# Mutating a nanobody against a Clostridium DUF3168 protein

The target is a DUF3168 domain-containing protein from Clostridium.

Target sequence: MIPFLIELTKEFKKVCKESYLEINTSEKVIYPYLTFSYSSEILENKREGFYIEVDIFDSCGADTLKLEQLTEDIRQHFLKSSILTEKVLLQFKVGSRRMIPTTNKHIKRRWLQLYCKVDWRE

Starting nanobody, numbered sequentially rather than by an antibody scheme: QLQLVESGGGLVQAGGSLRLSCTASGSTYYMGWFRQGPGKEREFVAVINWSSGSTYYVDSVKGRFTISRDNAKNTLYLQMNSLKSEDTAVYYCAALGRRGGKSFDYWGKGTRVTVSS

The predicted pose of the binder on its target:
């Protein structure tokens, strides 16, 4: 696993215990959980950019206040956040936020876009 | 509802190989394998993104197991090589369908794999 994904996963888990790359692979689904995915672009001079899409799921029916608060907590966690390790410097920005309808009225979904600039250290 | 039917389980000696199959009755976004050994909780084994073909494995099976798909037959495979006694389990096929989350929504009944020493 590249250092970027290791550090990104750690950061998501600080705000949501049930955080997974792409799909929830746990033996038993615990709500709330999030999944994240990424796409990369090449920047100049060992720099890379990553667009990160975050889906947050909760089993909450019509009362979505806790889901909204969790979504905001995630957004605030990454707002102008930076992480420096021996191997990488990560700098986050937050983007769009949306409600996405589901086919199961008992499962609510929120979507959040992040951007992460990665400067590779040796 | 989406139905998943596993096959290919059986008895095999340690060091041997088996190939599991799982046929899905409809569209999926992800398919994968879980297993439950005697007295243990069910654990993730491998998953494939149905459209892209990207795969992920639990560390204990990397290099020994290969997940693959046949889109035309709507069939998932698990090639299990270099089998060990700790691989003895009921193997479950699982799928993410269109039920509104990003967790496995559909499960097969399982196929038993026994690895003898």
């Amino acid at each position: 696993m590249i250092p970027f994904l290791i550090e990104l996963t750690k950061e998501f888990k600080k705000v949501c215990k049930e955080s997974y790359l792409e799909i929830n692979t746990s033996e038993k689904v615990i709500y709330p959980y999030l999944t994240f995915s990424y796409s990369s672009e090449i920047l100049e001079n060992k720099r890379e950019g990553f667009y990160i899409e975050v889906d947050i799921f909760d089993s909450c029916g019509a009362d979505t206040l806790k889901l909204e608060q969790l979504t905001e907590d995630i957004r605030q966690h990454f707002l102008k956040s930076s992480i420096l390790t021996e191997k990488v410097l990560l700098q986050f920005k937050v983007g769009s936020r949306r409600m996405i309808p589901t086919t199961n009225k008992h499962i609510k979904r929120r979507w959040l876009q992040l951007y992460c600039k990665v400067d590779w250290r040796e | 509802q989406l139905q998943l039917v596993e096959s290919g389980g059986g008895l095999v000696q340690a060091g041997g190989s088996l190939r599991l199959s799982c046929t899905a009755s409809g569209s999926t976004y992800y398919m994968g394998w879980f297993r439950q050994g005697p007295g243990k909780e069910r654990e993730f084994v491998a998953v494939i993104n149905w459209s892209s073909g990207s795969t992920y494995y639990v560390d204990s099976v990397k290099g020994r197991f290969t997940i693959s798909r046949d889109n035309a037959k709507n069939t998932l495979y698990l090639q299990m090589n270099s089998l060990k006694s700790e691989d003895t389990a009921v193997y479950y096929c699982a799928a993410l369908g269109r039920r509104g989350g990003k967790s496995f929504d559909y499960w097969g009944k399982g196929t038993r794999v026994t690895v003898s020493s």

All structures and binding effects here are computed, not measured.

## The binder's CDR2 and CDR3

Q: Give me a call on Y56N with G101M: keep, cut, or indifferent?

A: Cut; predicted binding worsens. The binder's Tyr56 rests against target Leu21 and Glu22 and hydrogen-bonds to the latter, while its Gly101 grazes target Tyr33 and Phe57. The mutant cannot be placed reliably, and neither mutation can be blamed alone.

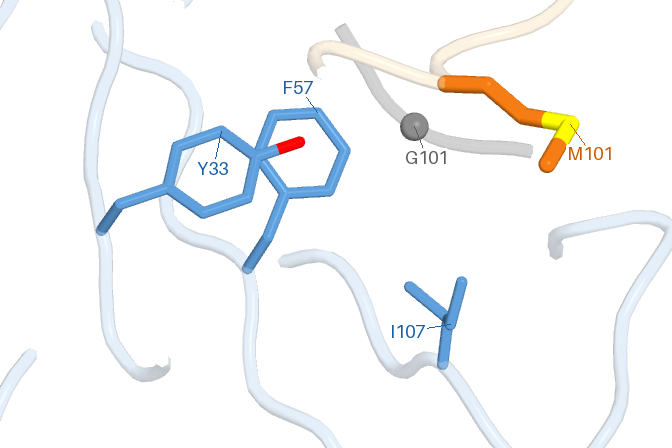
G101M overlaid on the parent pose near target Tyr33 and Phe57, with the old residue gray, the new orange and the target blue. Here and below, any dashes link polar atoms that lie close in one sampled model; the text counts only contacts that most of the models share.

Q: In the model, does S103R tighten or loosen the complex?

A: It loosens the modelled complex greatly. The binder's small Ser103 sits against target Asn24, and with arginine no dependable pose emerges. A long, charged side chain may be hard to accommodate here.

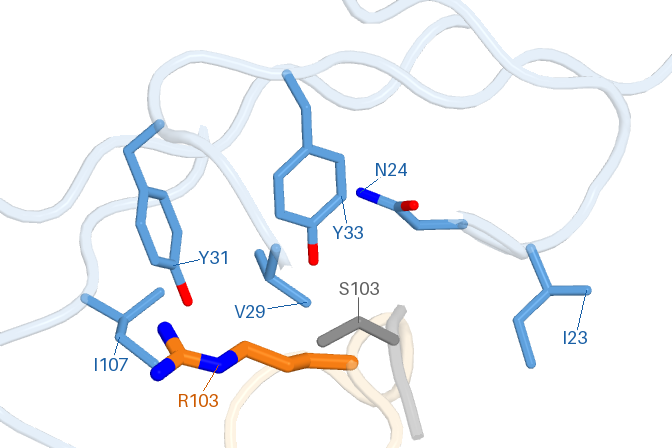
S103R overlaid on the parent pose near target Asn24, Val29 and Tyr33.

Q: Would S103M strengthen the binder's predicted grip?

A: No, the predicted grip is far weaker. Serine's contact with target Asn24 gives way to an uncertain pose. Methionine is neutral, so charge alone is unlikely to explain the trouble at this position.

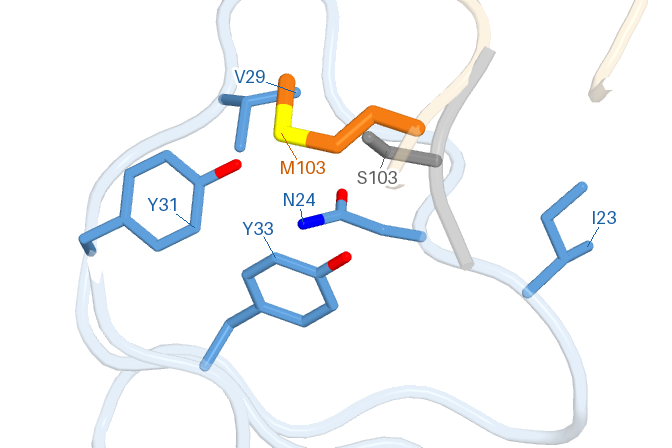
S103M overlaid on the parent pose near target Ile23, Asn24 and Val29.

Q: Does S103Y bring stronger predicted binding than the parent sequence has?

A: No, computed binding weakens sharply. With a ring replacing the serine beside target Asn24, the binder again finds no clear placement. Serine appears to suit this parent sequence better than the larger residues do.

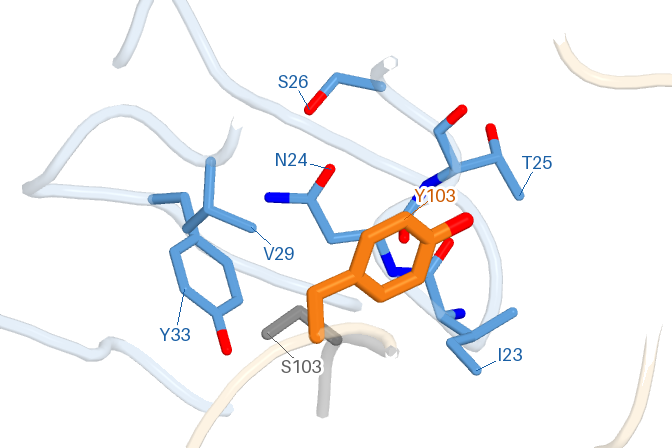
S103Y overlaid on the parent pose near target Asn24, Thr25 and Val29.

## Around target Glu22 and Ile23

Q: Does Y30I weaken or strengthen modelled binding?

A: It weakens modelled binding severely. The binder's Tyr30 hydrogen-bonds to target Glu22 and lies against Ile23. The mutant's pose is unresolved, but isoleucine has no hydroxyl to offer the glutamate, a plausible cost.

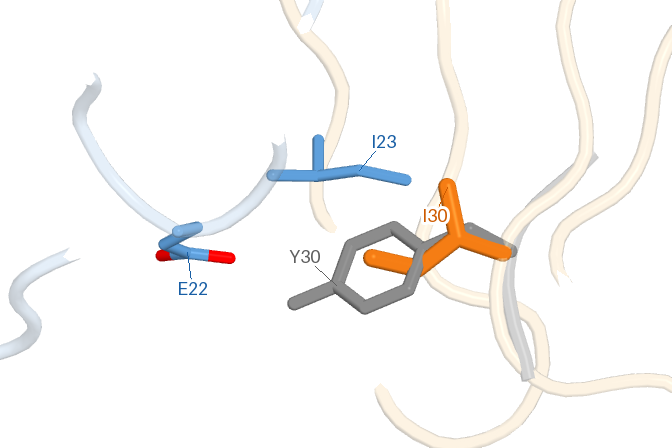
Y30I overlaid on the parent pose near target Glu22 and Ile23.

Q: What is your call on S54R with R98N: keep, cut, or indifferent?

A: Keep; predicted binding improves, and both mutations enter the parent sequence. The binder's Ser54 has no steady partner, whereas Arg54 forms a salt bridge with target Glu22. Binder position 98 retains its backbone hydrogen bond to target Thr103. Elsewhere, binder Tyr30 gains packing against target Glu22, and binder Lys102 loses it against target Thr35. The new charge pair is the likeliest benefit, though this mutant does not isolate it.

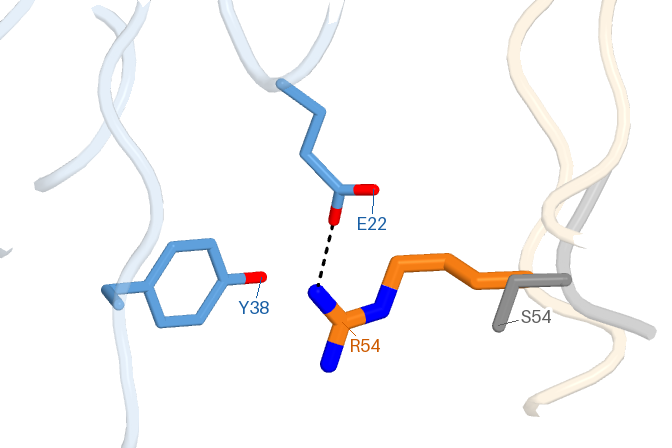
S54R with target Glu22 and Tyr38.

## Along the target's strands and the Asn24 loop

Q: In the model, do K102I and F104Q together tighten or loosen the complex?

A: They loosen the modelled complex drastically, leaving no trustworthy pose. The binder's Lys102 pairs backbone to backbone with target Asn24, makes a backbone hydrogen bond to Tyr33, forms a salt bridge with Asp55 and leans on Phe57, despite the target's positive Arg109 nearby. Binder Phe104 covers target Ile23. The mutations remove both a charge and a hydrophobic ring, and either could matter.

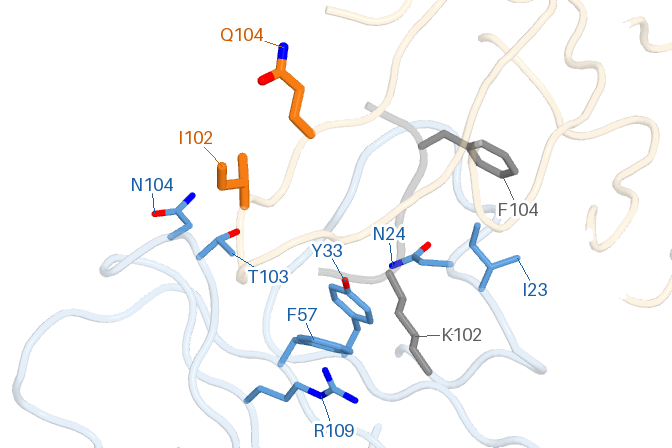
K102I and F104Q overlaid on the parent pose near target Ile23, Tyr33 and Phe57.

Q: Would Y56L with S103D strengthen the computed grip?

A: No, the computed grip weakens greatly, and the pose is doubtful. Leucine cannot reproduce the hydrogen bond from binder Tyr56 to target Glu22. Aspartate puts a charge where binder Ser103 only brushes target Ile23, Asn24, Val29 and Tyr33. These possible costs cannot be separated.

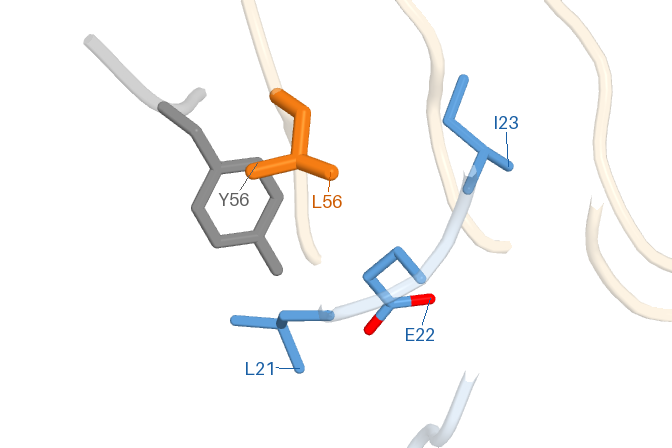
Y56L with target Leu21, Glu22 and Ile23.

Q: Do K102H and F104I bring stronger predicted binding than the parent sequence has?

A: No, predicted binding falls steeply, with no settled placement. Histidine is shorter than lysine and mostly neutral, so it probably cannot maintain the salt bridge to target Asp55. Isoleucine remains hydrophobic but may fit target Ile23 less well than phenylalanine does.

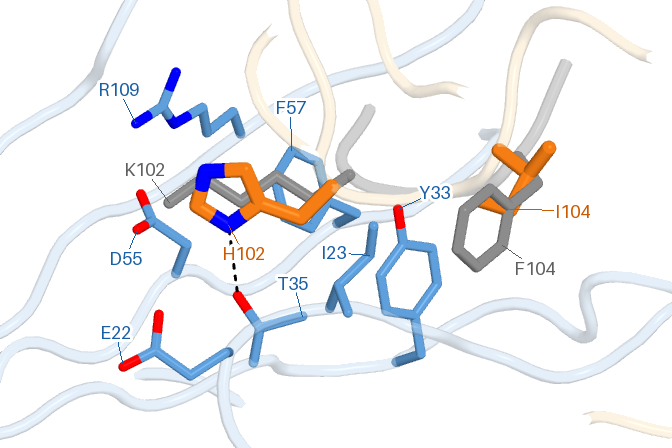
K102H and F104I with target Ile23, Asp55 and Phe57.

Q: Does F104Y weaken or strengthen computed binding?

A: It weakens computed binding greatly. Adding just a hydroxyl to the ring that meets target Ile23 leaves the binder without a reliable pose. This suggests that the site has little room for a polar tip, or no partner for one.

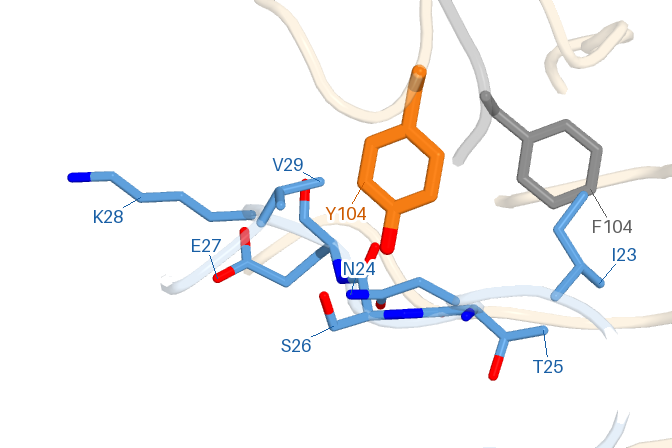
F104Y overlaid on the parent pose near target Ile23, Asn24 and Thr25.

## The target's Thr103 loop and Leu21–Ile23 stretch

Q: Make the call on N98D with G100Y: keep, cut, or indifferent?

A: Cut; predicted binding is far worse. Both original residues make backbone hydrogen bonds to target Thr103. The binder's Asp98 still hydrogen-bonds there, while its Tyr100 packs against that threonine and makes a backbone hydrogen bond to target Arg109. Binder Lys102 escapes the repulsion of Arg109 but loses its bonds to target Tyr33 and Asp55, which may outweigh the gains.

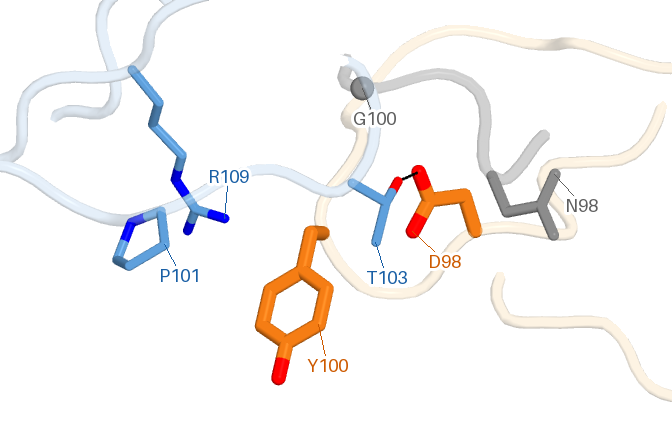
N98D and G100Y near target Thr103 and Arg109, with the old binder overlaid on the new pose.

Q: In the model, does Y30I with R54S tighten or loosen the complex?

A: The modelled complex is much looser. Binder Ile30 keeps the contact with target Ile23 but gives up tyrosine's packing and hydrogen bond at Glu22. Binder Ser54 hardly reaches that glutamate, so the salt bridge goes too. Together, the losses point to target Glu22 as an important anchor.

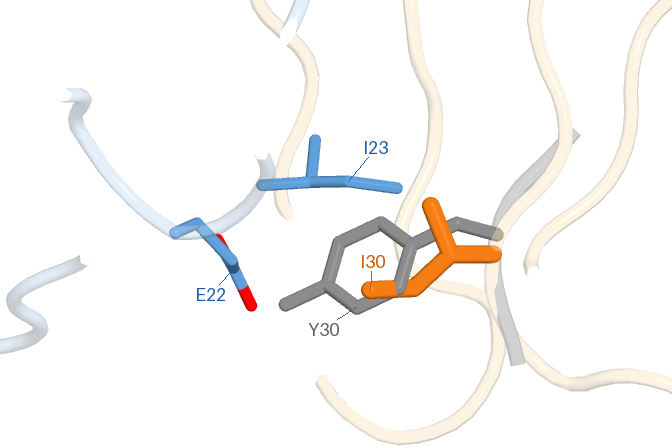
Y30I with target Glu22 and Ile23.

Q: Would Y56R strengthen the predicted grip?

A: Yes, predicted binding strengthens, and Y56R joins the parent sequence. Arginine gives up tyrosine's contacts with target Glu22, but still lies against Leu21 and adds a hydrogen bond to its backbone. Binder Lys102 also regains contact with target Thr35. Arginine probably suits this spot because its long stem can pack while its tip donates a hydrogen bond.

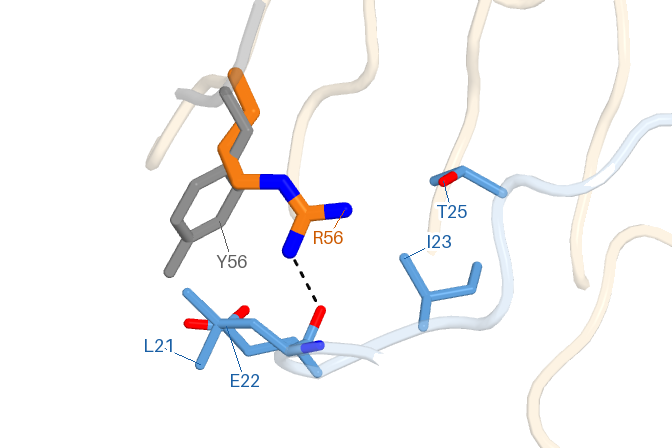
Y56R with target Leu21, Glu22 and Ile23.

## CDR3 and the surface around target Tyr33

Q: Does S103F bring stronger computed binding than the parent sequence has?

A: No, computed binding is much weaker. Replacing the serine against target Asn24 with phenylalanine yields no credible pose, so there are no new contacts to explain the loss.

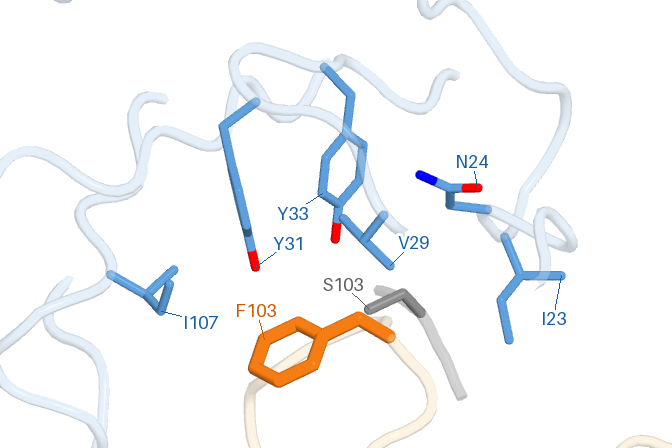
S103F with target Asn24, Val29 and Tyr33.

Q: Does Y30V with G100V weaken or strengthen predicted binding?

A: It weakens predicted binding sharply. Binder Val30 still meets target Ile23 but loses the hydrogen bond to Glu22. Binder Val100 trades glycine's backbone hydrogen bond to target Thr103 for packing against target Thr102, Thr103, Asn104 and Ile107. The result resembles that of Y30I, although G100V may contribute.

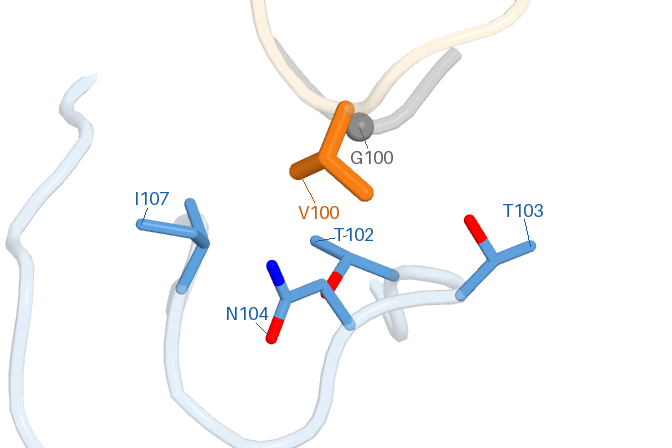
G100V with target Thr102, Thr103, Asn104 and Ile107.

Q: Give me a call on G101N: keep, cut, or indifferent?

A: Cut; binding is expected to worsen. Where glycine skims target Tyr33 and Phe57, binder Asn101 makes a backbone hydrogen bond to Tyr33, and binder Asn49 gains a hydrogen bond to target Glu22. However, the binder's Gly100 and Lys102 lose their backbone bonds to target Thr103 and Tyr33, respectively. The new bond seems to come at its neighbours' expense.

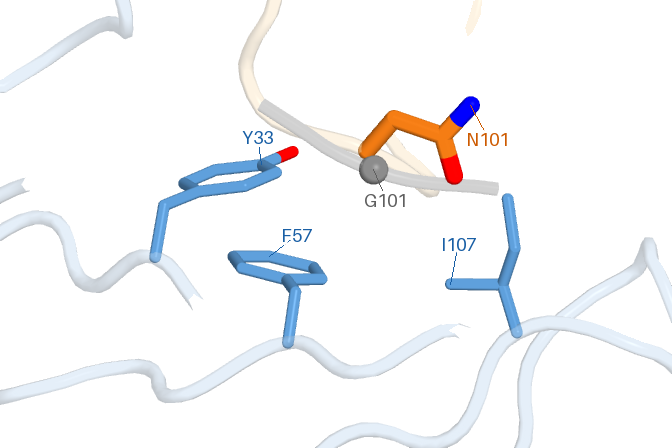
G101N with target Tyr33, Phe57 and Ile107.

Q: On the current parent sequence, does S103Y tighten or loosen the modelled complex?

A: Neither; predicted binding is about the same, and serine stays. Tyrosine rests on target Val29 instead of Asn24, and binder Asn49 gains a hydrogen bond to target Glu22. The same mutation is very costly in the starting sequence, so tolerance appears to depend on the rest of the binder. Size alone cannot be the rule, and the contacts do not explain why phenylalanine fares so differently.

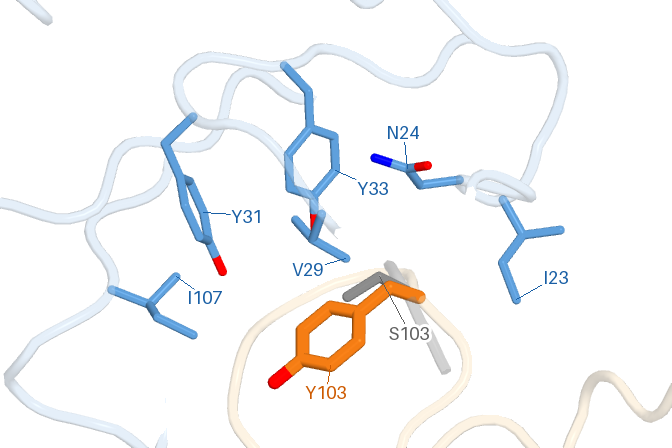
S103Y with target Asn24, Val29 and Tyr33.

Q: Would G101I strengthen the computed grip?

A: Yes, computed binding strengthens, and G101I is carried forward. Like glycine, isoleucine makes only glancing contact with target Tyr33 and Phe57, and binder Gly100 loses its backbone bond to target Thr103. The contacts do not explain the gain. One possibility is that a β-branched residue restricts a flexible loop in a useful way.

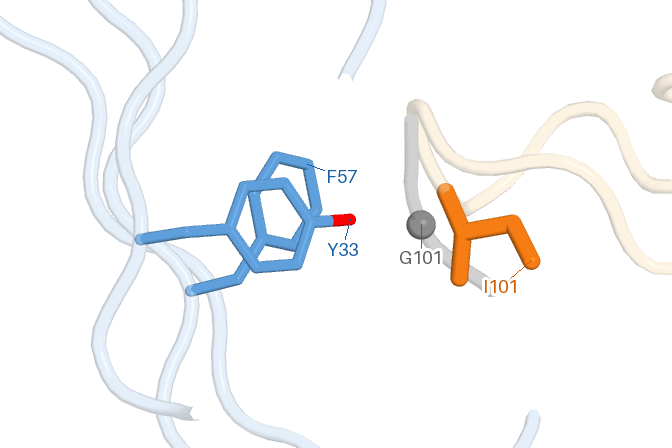
G101I with target Tyr33 and Phe57.

Q: Does R56Y with S103P bring stronger predicted binding than the parent sequence has?

A: No, predicted binding drops heavily and the pose becomes uncertain. R56Y removes the arginine that bonds to the backbone of target Leu21, reversing a favorable change. Proline may also distort the loop where serine lightly touches target Ile23, Asn24, Val29 and Tyr33, but its share is unknown.

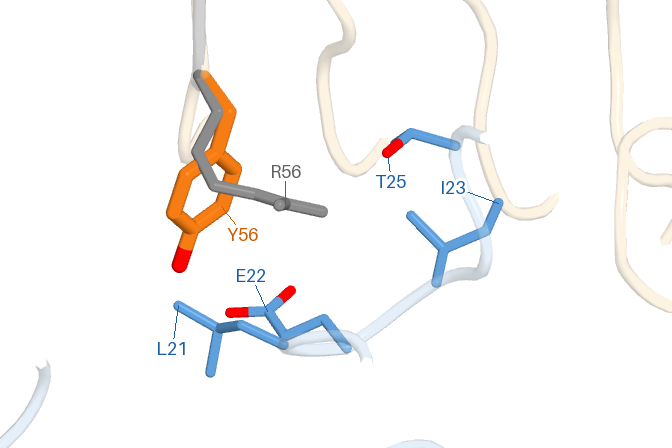
R56Y overlaid on the parent pose near target Leu21 and Glu22.

## The whole interface

The best design carries S54R, Y56R, R98N and G101I. It is predicted to bind far better than the start, with a confidently modelled interface.

Final sequence: QLQLVESGGGLVQAGGSLRLSCTASGSTYYMGWFRQGPGKEREFVAVINWSSGRTRYVDSVKGRFTISRDNAKNTLYLQMNSLKSEDTAVYYCAALGNRGIKSFDYWGKGTRVTVSS

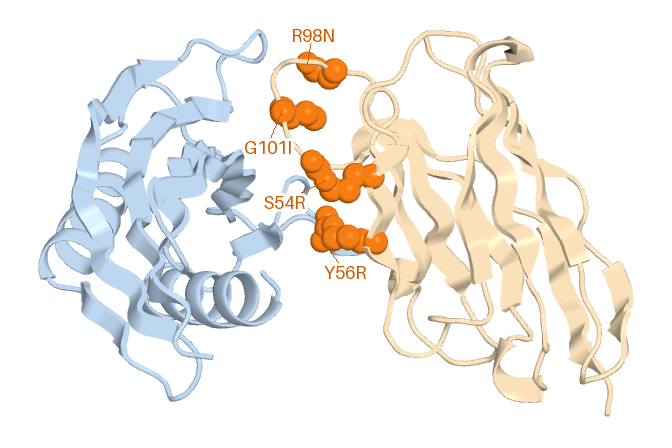
The final complex, with the target pale blue, the binder pale orange and side chains that differ from the start as orange spheres.

The predictions favor a binder that surrounds the target's Leu21–Glu27 stretch. Target Glu22 takes a hydrogen bond from binder Tyr30 and a salt bridge from binder Arg54, while target Leu21 suits the long hydrogen-bond donor Arg56. The binder's Tyr30, Leu96 and Phe104 give target Ile23 hydrophobic cover. Its Phe34 and Phe44 meet target Thr25, and its Arg42 pairs with target Glu27, though no mutant tests these contacts.

In CDR3, the predictions favor isoleucine at 101 and retaining Lys102, which in the final model hydrogen-bonds to target Asn24 and Tyr33 and lies against Thr35 and Phe57. Serine is the safest choice at 103, with tyrosine tolerated only in a later background. They disfavor aliphatic residues at 30, asparagine at 101 and a hydroxyl on the ring at 104. Replacing the binder's Gly100 or Lys102 also looks risky, although that evidence comes only from paired mutations.